A binder for this site on a response regulator from Hyphomicrobiales had to contend with greasy and charged side chains lying close together. A helix presented leucine, isoleucine and methionine alongside glutamate, and a nearby loop added two prolines and a tryptophan, with further acidic residues at the margins. The chemical problem was to cover the nonpolar surface without leaving the polar groups short of partners. All structures and binding outcomes described here were predicted from computed complexes, and none was measured.

Target sequence: MKRILVVEDEPLIAMEVESILEDGGHVVVGVARDADAAFAMAEREKPDAATMDIDLARKTSGLDAAERLYRRLGVRSVFVSSRIDARVIAAAADFEPLGFVSKPPWKTELLAALRKLE

Starting nanobody (VHH): QVQLQESGGGLVQAGGSLRLSCAKSGRTGYFHTIGWFRQAPGKEREFVAAINSSSGSTNYADSVKGRFTILRDKGMNTAYLQMNSLEPEDTAVYYCAALIMFRGDQRPEDFWGQGTQVTVSS

In silico complex, binder last:
């Protein structure tokens, strides 16, 4: 059991991610819709990891949010993206990514990425 | 080919109620997560309500909490949005959207309906 922060601004995807994590025996400590909310929640809740939508809404970048979580709080992310390519992987490489999962997320991929915390 | 079909829109006086329906066409797949969004003229589409079919968990936009209720039928083929205490600010085209599961070993796919107009007169 791990404590997970969900960072996703698309409500249906966020609910799907929550459902997957809970079915996998994890606890969702919050759902943040932008980078500032994600950082504030992570500071307060001290999650073990985050799921991070790279494609956050227009004001924020999921990569920037993940960088802040990692460098400031030591929180690593599983990245969730509509397209996973070499550019995305390279951009996230310095943040010790737990994995990369396509949107909408599939249960086995998401839970497998989180097993790296064990 | 799966399509989502909204119905139940129309003109209603302020304070009134409407129930929107969203039905999935096609022989395969079922609603895994389904929700409602709306778009007023000149504004961006915004989230209204959603329900996860497996857990029954619901989520509502703050602007509709206590007034709107999302429901689904037991067959997972139809979802509803009960809208009470309607106000002119609720006037918009309402869209249903869903993550539909076709196979247990495949990722779900997202679909959108074509929209139904709701107009609330003062």
């Amino acid at each position: 059991m791990k404590r997970i922060l969900v960072v996703e601004d698309e409500p249906l995807i966020a609910m799907e991610v929550e459902s997957i994590l809970e079915d996998g025996g994890h606890v969702v400590v919050g759902v943040a819709r932008d980078a500032d909310a994600a950082f504030a929640m992570a500071e307060r809740e001290k999650p073990d990891a985050a799921t991070m939508d790279i494609d956050l809404a227009r004001k924020t970048s999921g990569l920037d949010a993940a960088e802040r979580l990692y460098r400031r709080l030591g929180v690593r992310s599983v990245f969730v993206s509509s397209r996973i390519d070499a550019r995305v992987i390279a951009a996230a490489a310095d943040f010790e990514p737990l994995g990369f999962v396509s949107k909408p997320p599939w249960k086995t991929e998401l839970l497998a990425a989180l097993r790296k915390l064990e | 080919q799966v399509q989502l079909q909204e119905s139940g829109g129309g003109l209603v006086q302020a304070g009134g109620s409407l129930r929107l329906s969203c039905a999935k066409s096609g022989r395969t797949g079922y609603f895994h997560t389904i929700g409602w969004f709306r778009q007023a003229p000149g504004k961006e589409r915004e989230f209204v309500a959603a329900i996860n079919s497996s857990s029954g968990s619901t989520n509502y936009a703050d602007s509709v909490k206590g007034r709107f209720t999302i429901l689904r039928d037991k067959g997972m083929n139809t979802a509803y949005l009960q809208m009470n205490s309607l106000e002119p600010e609720d006037t918009a085209v309402y869209y249903c959207a869903a993550l539909i599961m076709f196979r247990g070993d495949q990722r779900p796919e997202d679909f959108w309906g074509q929209g139904t107009q709701v107009t609330v007169s003062s």

Residues were numbered sequentially along each chain, not by an antibody convention. In the starting complex, binder H32 and T33 in CDR1 hydrogen-bonded to target E16. Binder T33, A50, F37 and F47 together covered target P11, L12 and M15, and framework E44 formed a salt bridge with target R58. From CDR3, binder L99 lay against target I13, E16 and P104, while binder R107 hydrogen-bonded to the backbone of target S102 and P104, rested on W106 and paired with E109.

The first design combined N52S in CDR2 with M101W in CDR3. Next to the starting nanobody, this variant was predicted to bind the target worse. Binder N52 had grazed target M15, E16 and S19, and binder M101 had grazed target W106. One swap shortened a polar side chain and the other introduced a bulky ring, but the variant could not be placed reliably, and this design alone could not apportion the loss. Neither swap was kept.

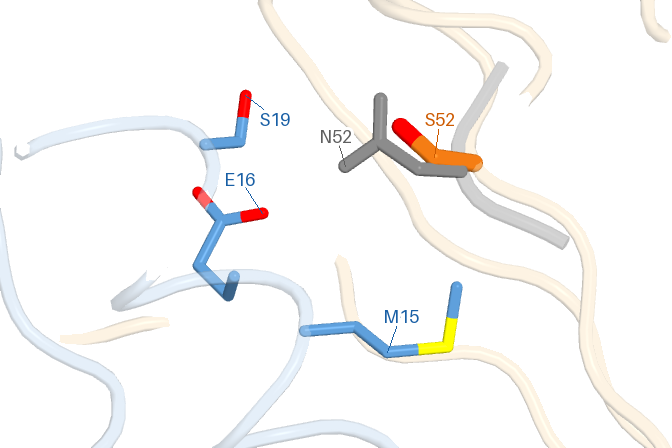
N52S near target M15, E16 and S19, with the variant laid onto the earlier design's pose; in the close-ups the old side chain is gray, the new one orange and target residues blue. Throughout, dashed lines are the polar contacts of just the one model drawn; the discussion ignores those that don't recur across predictions.

On the next prediction, P108L in CDR3 would make binding weaker. Binder P108 had made only light contact with target E16, P104 and P105, and the leucine variant had no dependable binding pose. Proline restricts the backbone, so it may have helped to shape the loop beside R107. It was retained.

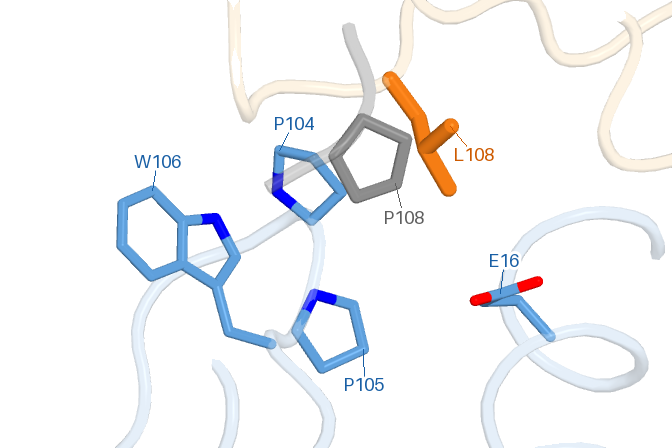
P108L with target E16, P104, P105 and W106.

In the variant carrying N52S alone, the modelled interaction with the target was weakened. The light contacts of binder N52 with target M15, E16 and S19 gave way to an uncertain placement of the whole nanobody. Serine may have been too short to reach the polar groups on the helix. This swap was therefore unfavorable even without M101W, whose own effect remained unknown, and N52 stayed.

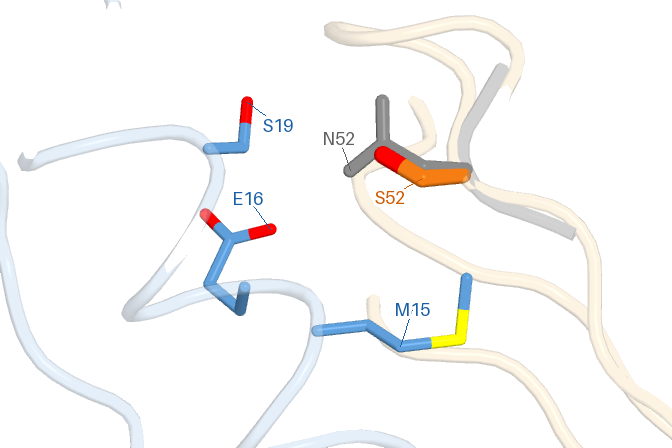
N52S near target M15, E16 and S19, with the variant laid onto the earlier design's pose.

For F31I in CDR1, the model indicated impaired binding. Binder F31 had no consistent contact with the target, and no trustworthy complex emerged with isoleucine, so contacts did not explain the result. The ring might have supported the loop that carried H32 and T33. The swap was dropped.

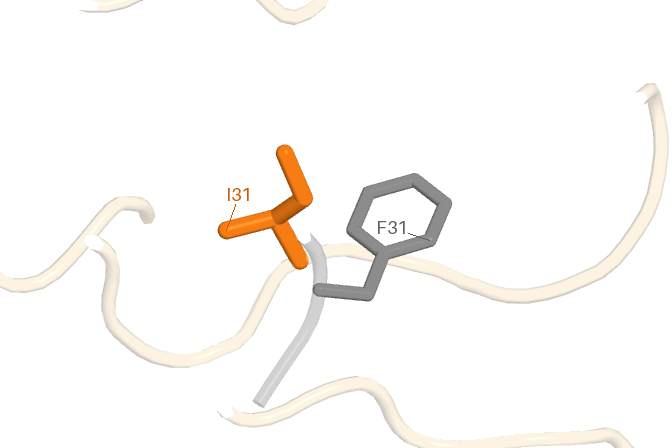
F31I, with no target residue close enough to be drawn.

Compared with the starting nanobody, still the best design so far, the A50V variant was predicted to bind worse. Binder A50 in CDR2 had sat against target M15, whereas the valine variant gave no well-defined pose. Valine is also nonpolar, but its additional methyl groups may have crowded a spot that alanine already filled. Alanine was kept.

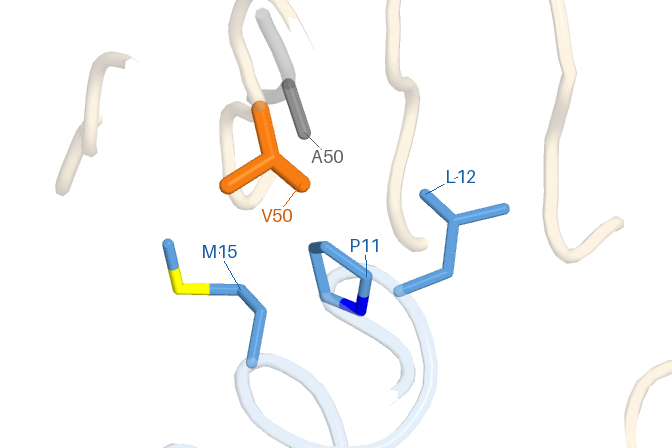
A50V with target P11, L12 and M15.

According to the calculation, S57N in CDR2 would make binding stronger. Binder S57 had just brushed target M15, and N57 brushed both M15 and E22. The longer amide plausibly offered a polar partner near that glutamate, although such faint contacts were only a partial explanation. This became the best design so far.

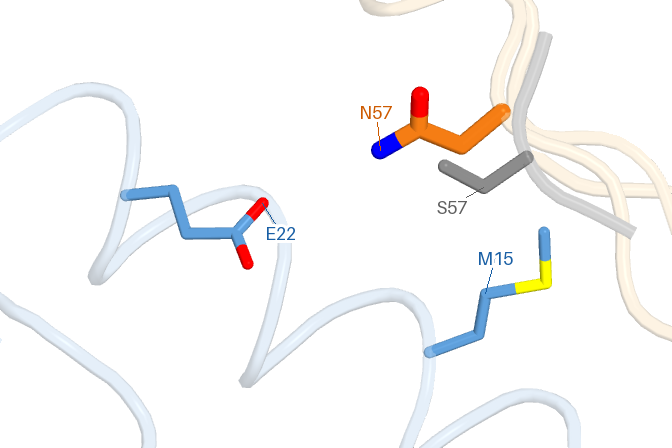
S57N with target M15 and E22.

With N52Y added to that design, the predicted interaction was greatly weakened. In the S57N background, binder N52 had hydrogen-bonded to target E16; with tyrosine, the nanobody could not be docked with any certainty. Since both a smaller and a much larger side chain had fared worse, the position appeared to suit the reach and hydrogen-bonding geometry of asparagine. The swap was rejected.

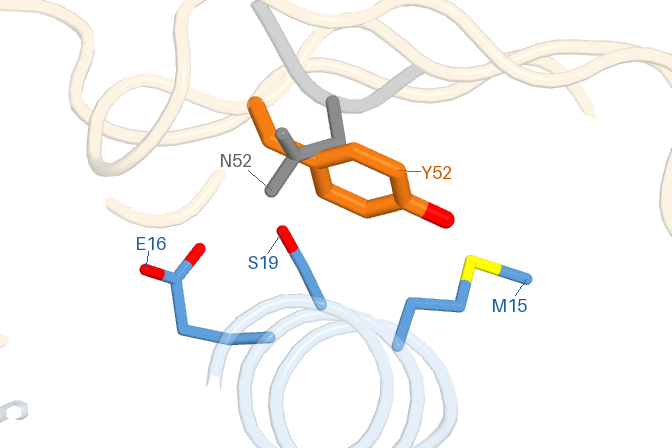
N52Y with target M15, E16 and S19.

The model output for D110E in CDR3 was improved binding. Binder D110 had made no lasting contact with the target, while the longer E110 came close to target E10. Like charges would ordinarily repel, so this contact did not account for the gain. D110E was carried forward with S57N.

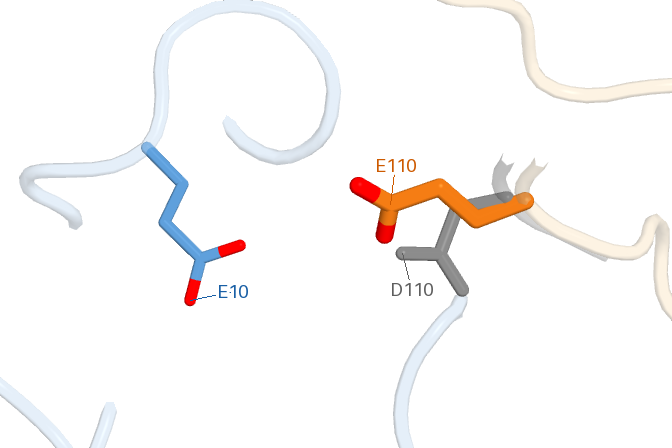
D110E with target E10.

Next to this new best design, the T33N variant was expected to bind worse. Binder T33 had lain against target L12 and hydrogen-bonded to E16. N33 kept a hydrogen bond to E16 and formed one to the L12 backbone, but gave up the packing. Elsewhere, binder N52 lost a hydrogen bond to target S19, and binder N59 lost its contact with target M15. The added polarity apparently did not repay the loss of nonpolar contact and the disturbance of CDR2. The swap was not adopted.

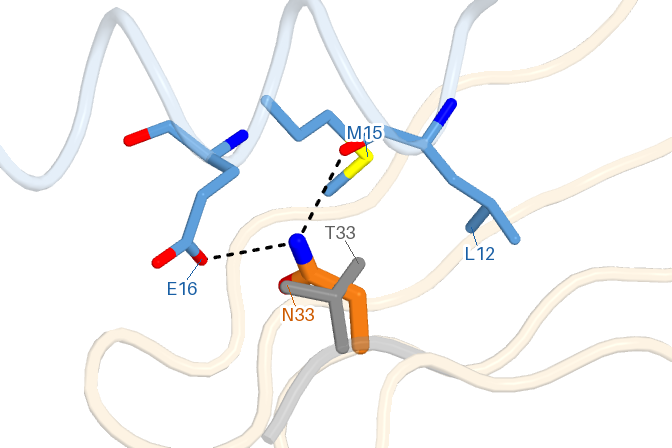
T33N with target L12, M15 and E16.

As modelled, R107K in CDR3 would make binding weaker. Binder R107 had rested on target W106 and formed a salt bridge with E109. K107 still lay on W106, also met P104 and hydrogen-bonded to S102, but the salt bridge was gone. Positive charge alone thus seemed insufficient, perhaps because the broad guanidinium group of arginine could engage the tryptophan and the glutamate together. Arginine remained.

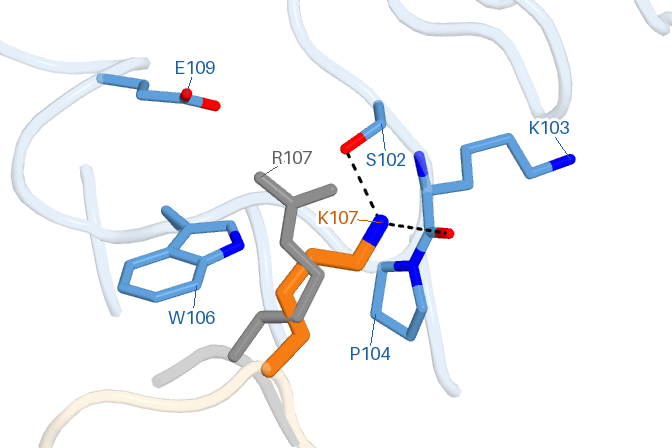
R107K with target S102, K103, P104, W106 and E109.

In the I51F variant, the computed interaction was essentially preserved. Isoleucine and phenylalanine at this CDR2 position each made only glancing contact with target M15, and binder L99 lost its packing against target P104. The larger ring was evidently tolerated but added no useful contact, and the best design so far was unchanged.

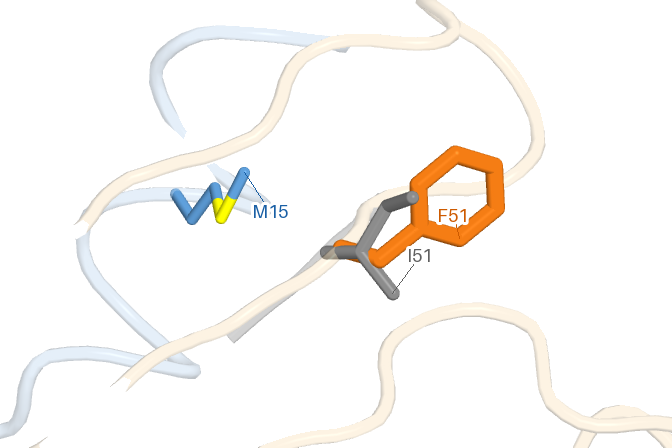
I51F with target M15.

For P108F together with E110R, both in CDR3, the model returned severely impaired binding. Binder P108 had skimmed target E16, P104 and P105, and binder E110 had been near target E10. Arginine might have been expected to complement that glutamate, yet no credible pose was found. The result was consistent with the earlier cost of replacing P108, although the two swaps could not be separated. Both were discarded.

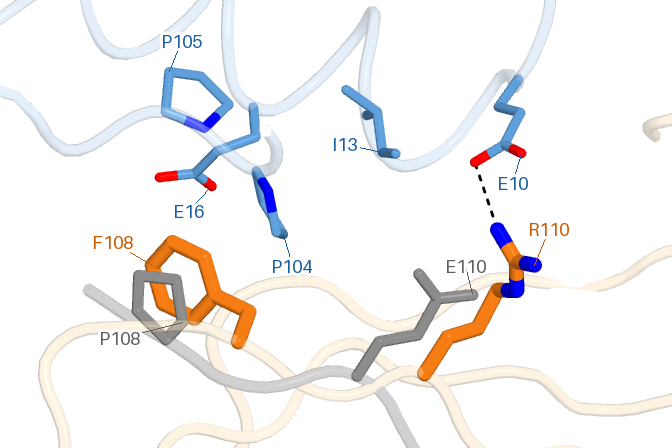
P108F and E110R with target E10, I13, E16, P104 and P105.

Against the best design so far, a variant with T33I in CDR1 and G104E in CDR3 was predicted to bind better. Binder I33 gave up the threonine's hydrogen bond to target E16 and extended its packing from L12 to M15 and E16. Binder G104 had grazed target W106, whereas E104 had no steady partner. The gain came despite lost contacts between binder N59 and target M15 and between binder L99 and target P104, and despite loss of the salt bridge from binder R107 to target E109. Broader nonpolar coverage at position 33 was a plausible cause, in keeping with the T33N result, but neither swap was tested alone. Both were carried forward.

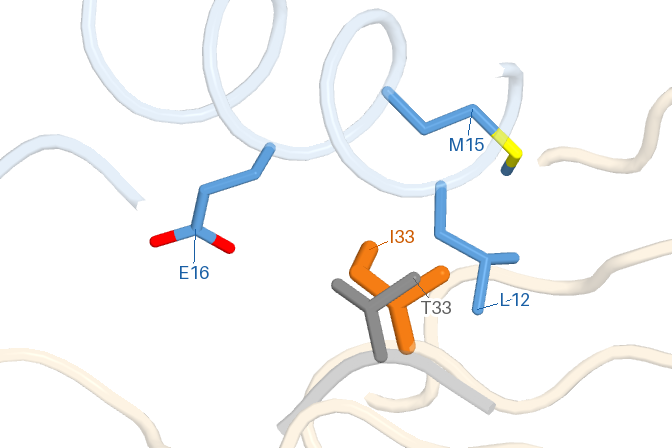
T33I with target L12, M15 and E16.

On the following prediction, R107L would make binding much weaker. In the current design, binder R107 had lain on target W106 and hydrogen-bonded to the backbone of K103. Leucine retained the tryptophan contact but had no side-chain donor, and binder L99 also lost contact with target E16. As lysine had also fallen short, neither nonpolar contact nor charge seemed enough to replace the combination of flat surface and hydrogen-bond donors in arginine. R107 was again retained.

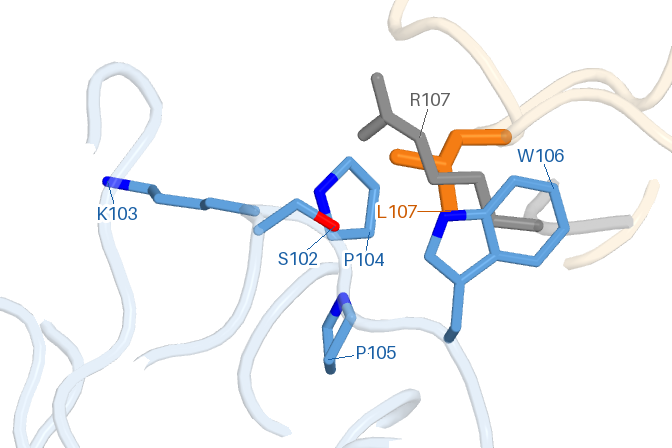
R107L with target S102, K103, P104, P105 and W106.

In the L99I variant, the predicted interaction was strengthened. Binder L99 in CDR3 had covered target L12, I13 and E16, and I99 kept these contacts while regaining P104. Along the same loop, binder E104 gained a backbone hydrogen bond with target W106, binder R107 recovered its salt bridge with target E109, and binder P108 settled against target P105. Because the two isomers differ mainly in branching, a better fit between the target's helix and loop may have seated CDR3 more closely. This became the best design so far.

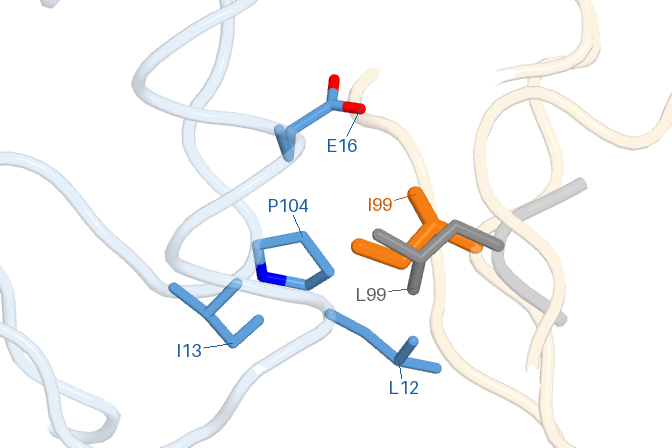
L99I with target L12, I13, E16 and P104.

The model output for I34N in CDR1 was roughly unaltered binding. Both side chains were only marginally in contact with target L12, and the backbone hydrogen bond between binder E104 and target W106 was lost. Position 34 appeared to contribute little directly, though this said nothing about the effect of a polar residue there on folding. The swap was not kept.

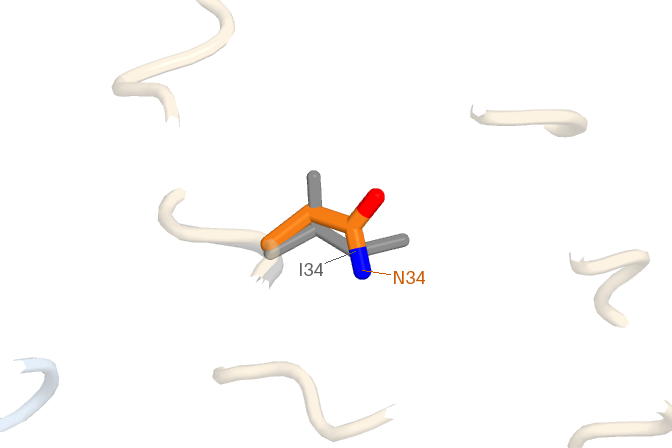
I34N, with no target residue close enough to be drawn.

The best design overall carried T33I, S57N, L99I, G104E and D110E. It was predicted to bind far better than the starting nanobody, and its interface was modelled with confidence.

Final sequence: QVQLQESGGGLVQAGGSLRLSCAKSGRTGYFHIIGWFRQAPGKEREFVAAINSSSGNTNYADSVKGRFTILRDKGMNTAYLQMNSLEPEDTAVYYCAAIIMFREDQRPEEFWGQGTQVTVSS

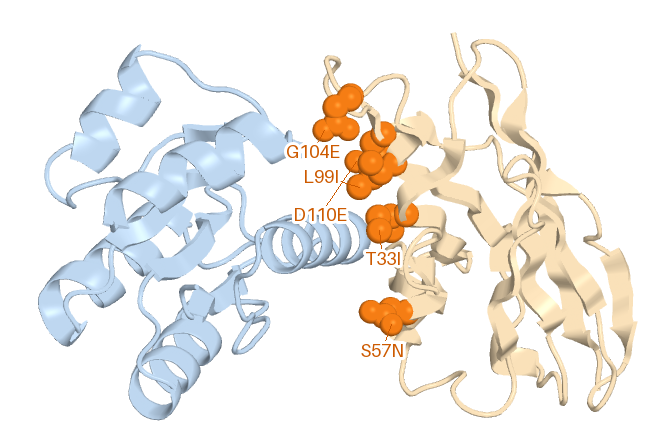
The final complex, with the target in pale blue, the binder in pale orange and the side chains that differ from the start as orange spheres.

Taken together, the predictions favored closely fitted nonpolar side chains over target P11, L12, I13, M15 and P104. Isoleucine at binder 99, probably isoleucine at 33, and a small alanine at 50 suited this surface, supported by framework F37 and F47, which were never varied. Polar partners lined the helix, with binder H32 bonding to target E16 and S19 and binder N52 to S19, and asparagine was preferred to serine at binder 57. At the target's loop, the predictions favored arginine at binder 107 to engage S102, W106 and E109, and proline at 108 against P105 and W106. Glutamate at binder 110 was preferred for reasons the contacts did not reveal, and glutamate at 104 was supported only in combination with T33I. The changes to avoid, on these predictions, were added bulk at binder 50, a shorter or aromatic residue at 52, asparagine at 33, and replacement of R107, P108 or even F31, which made no steady contact with the target.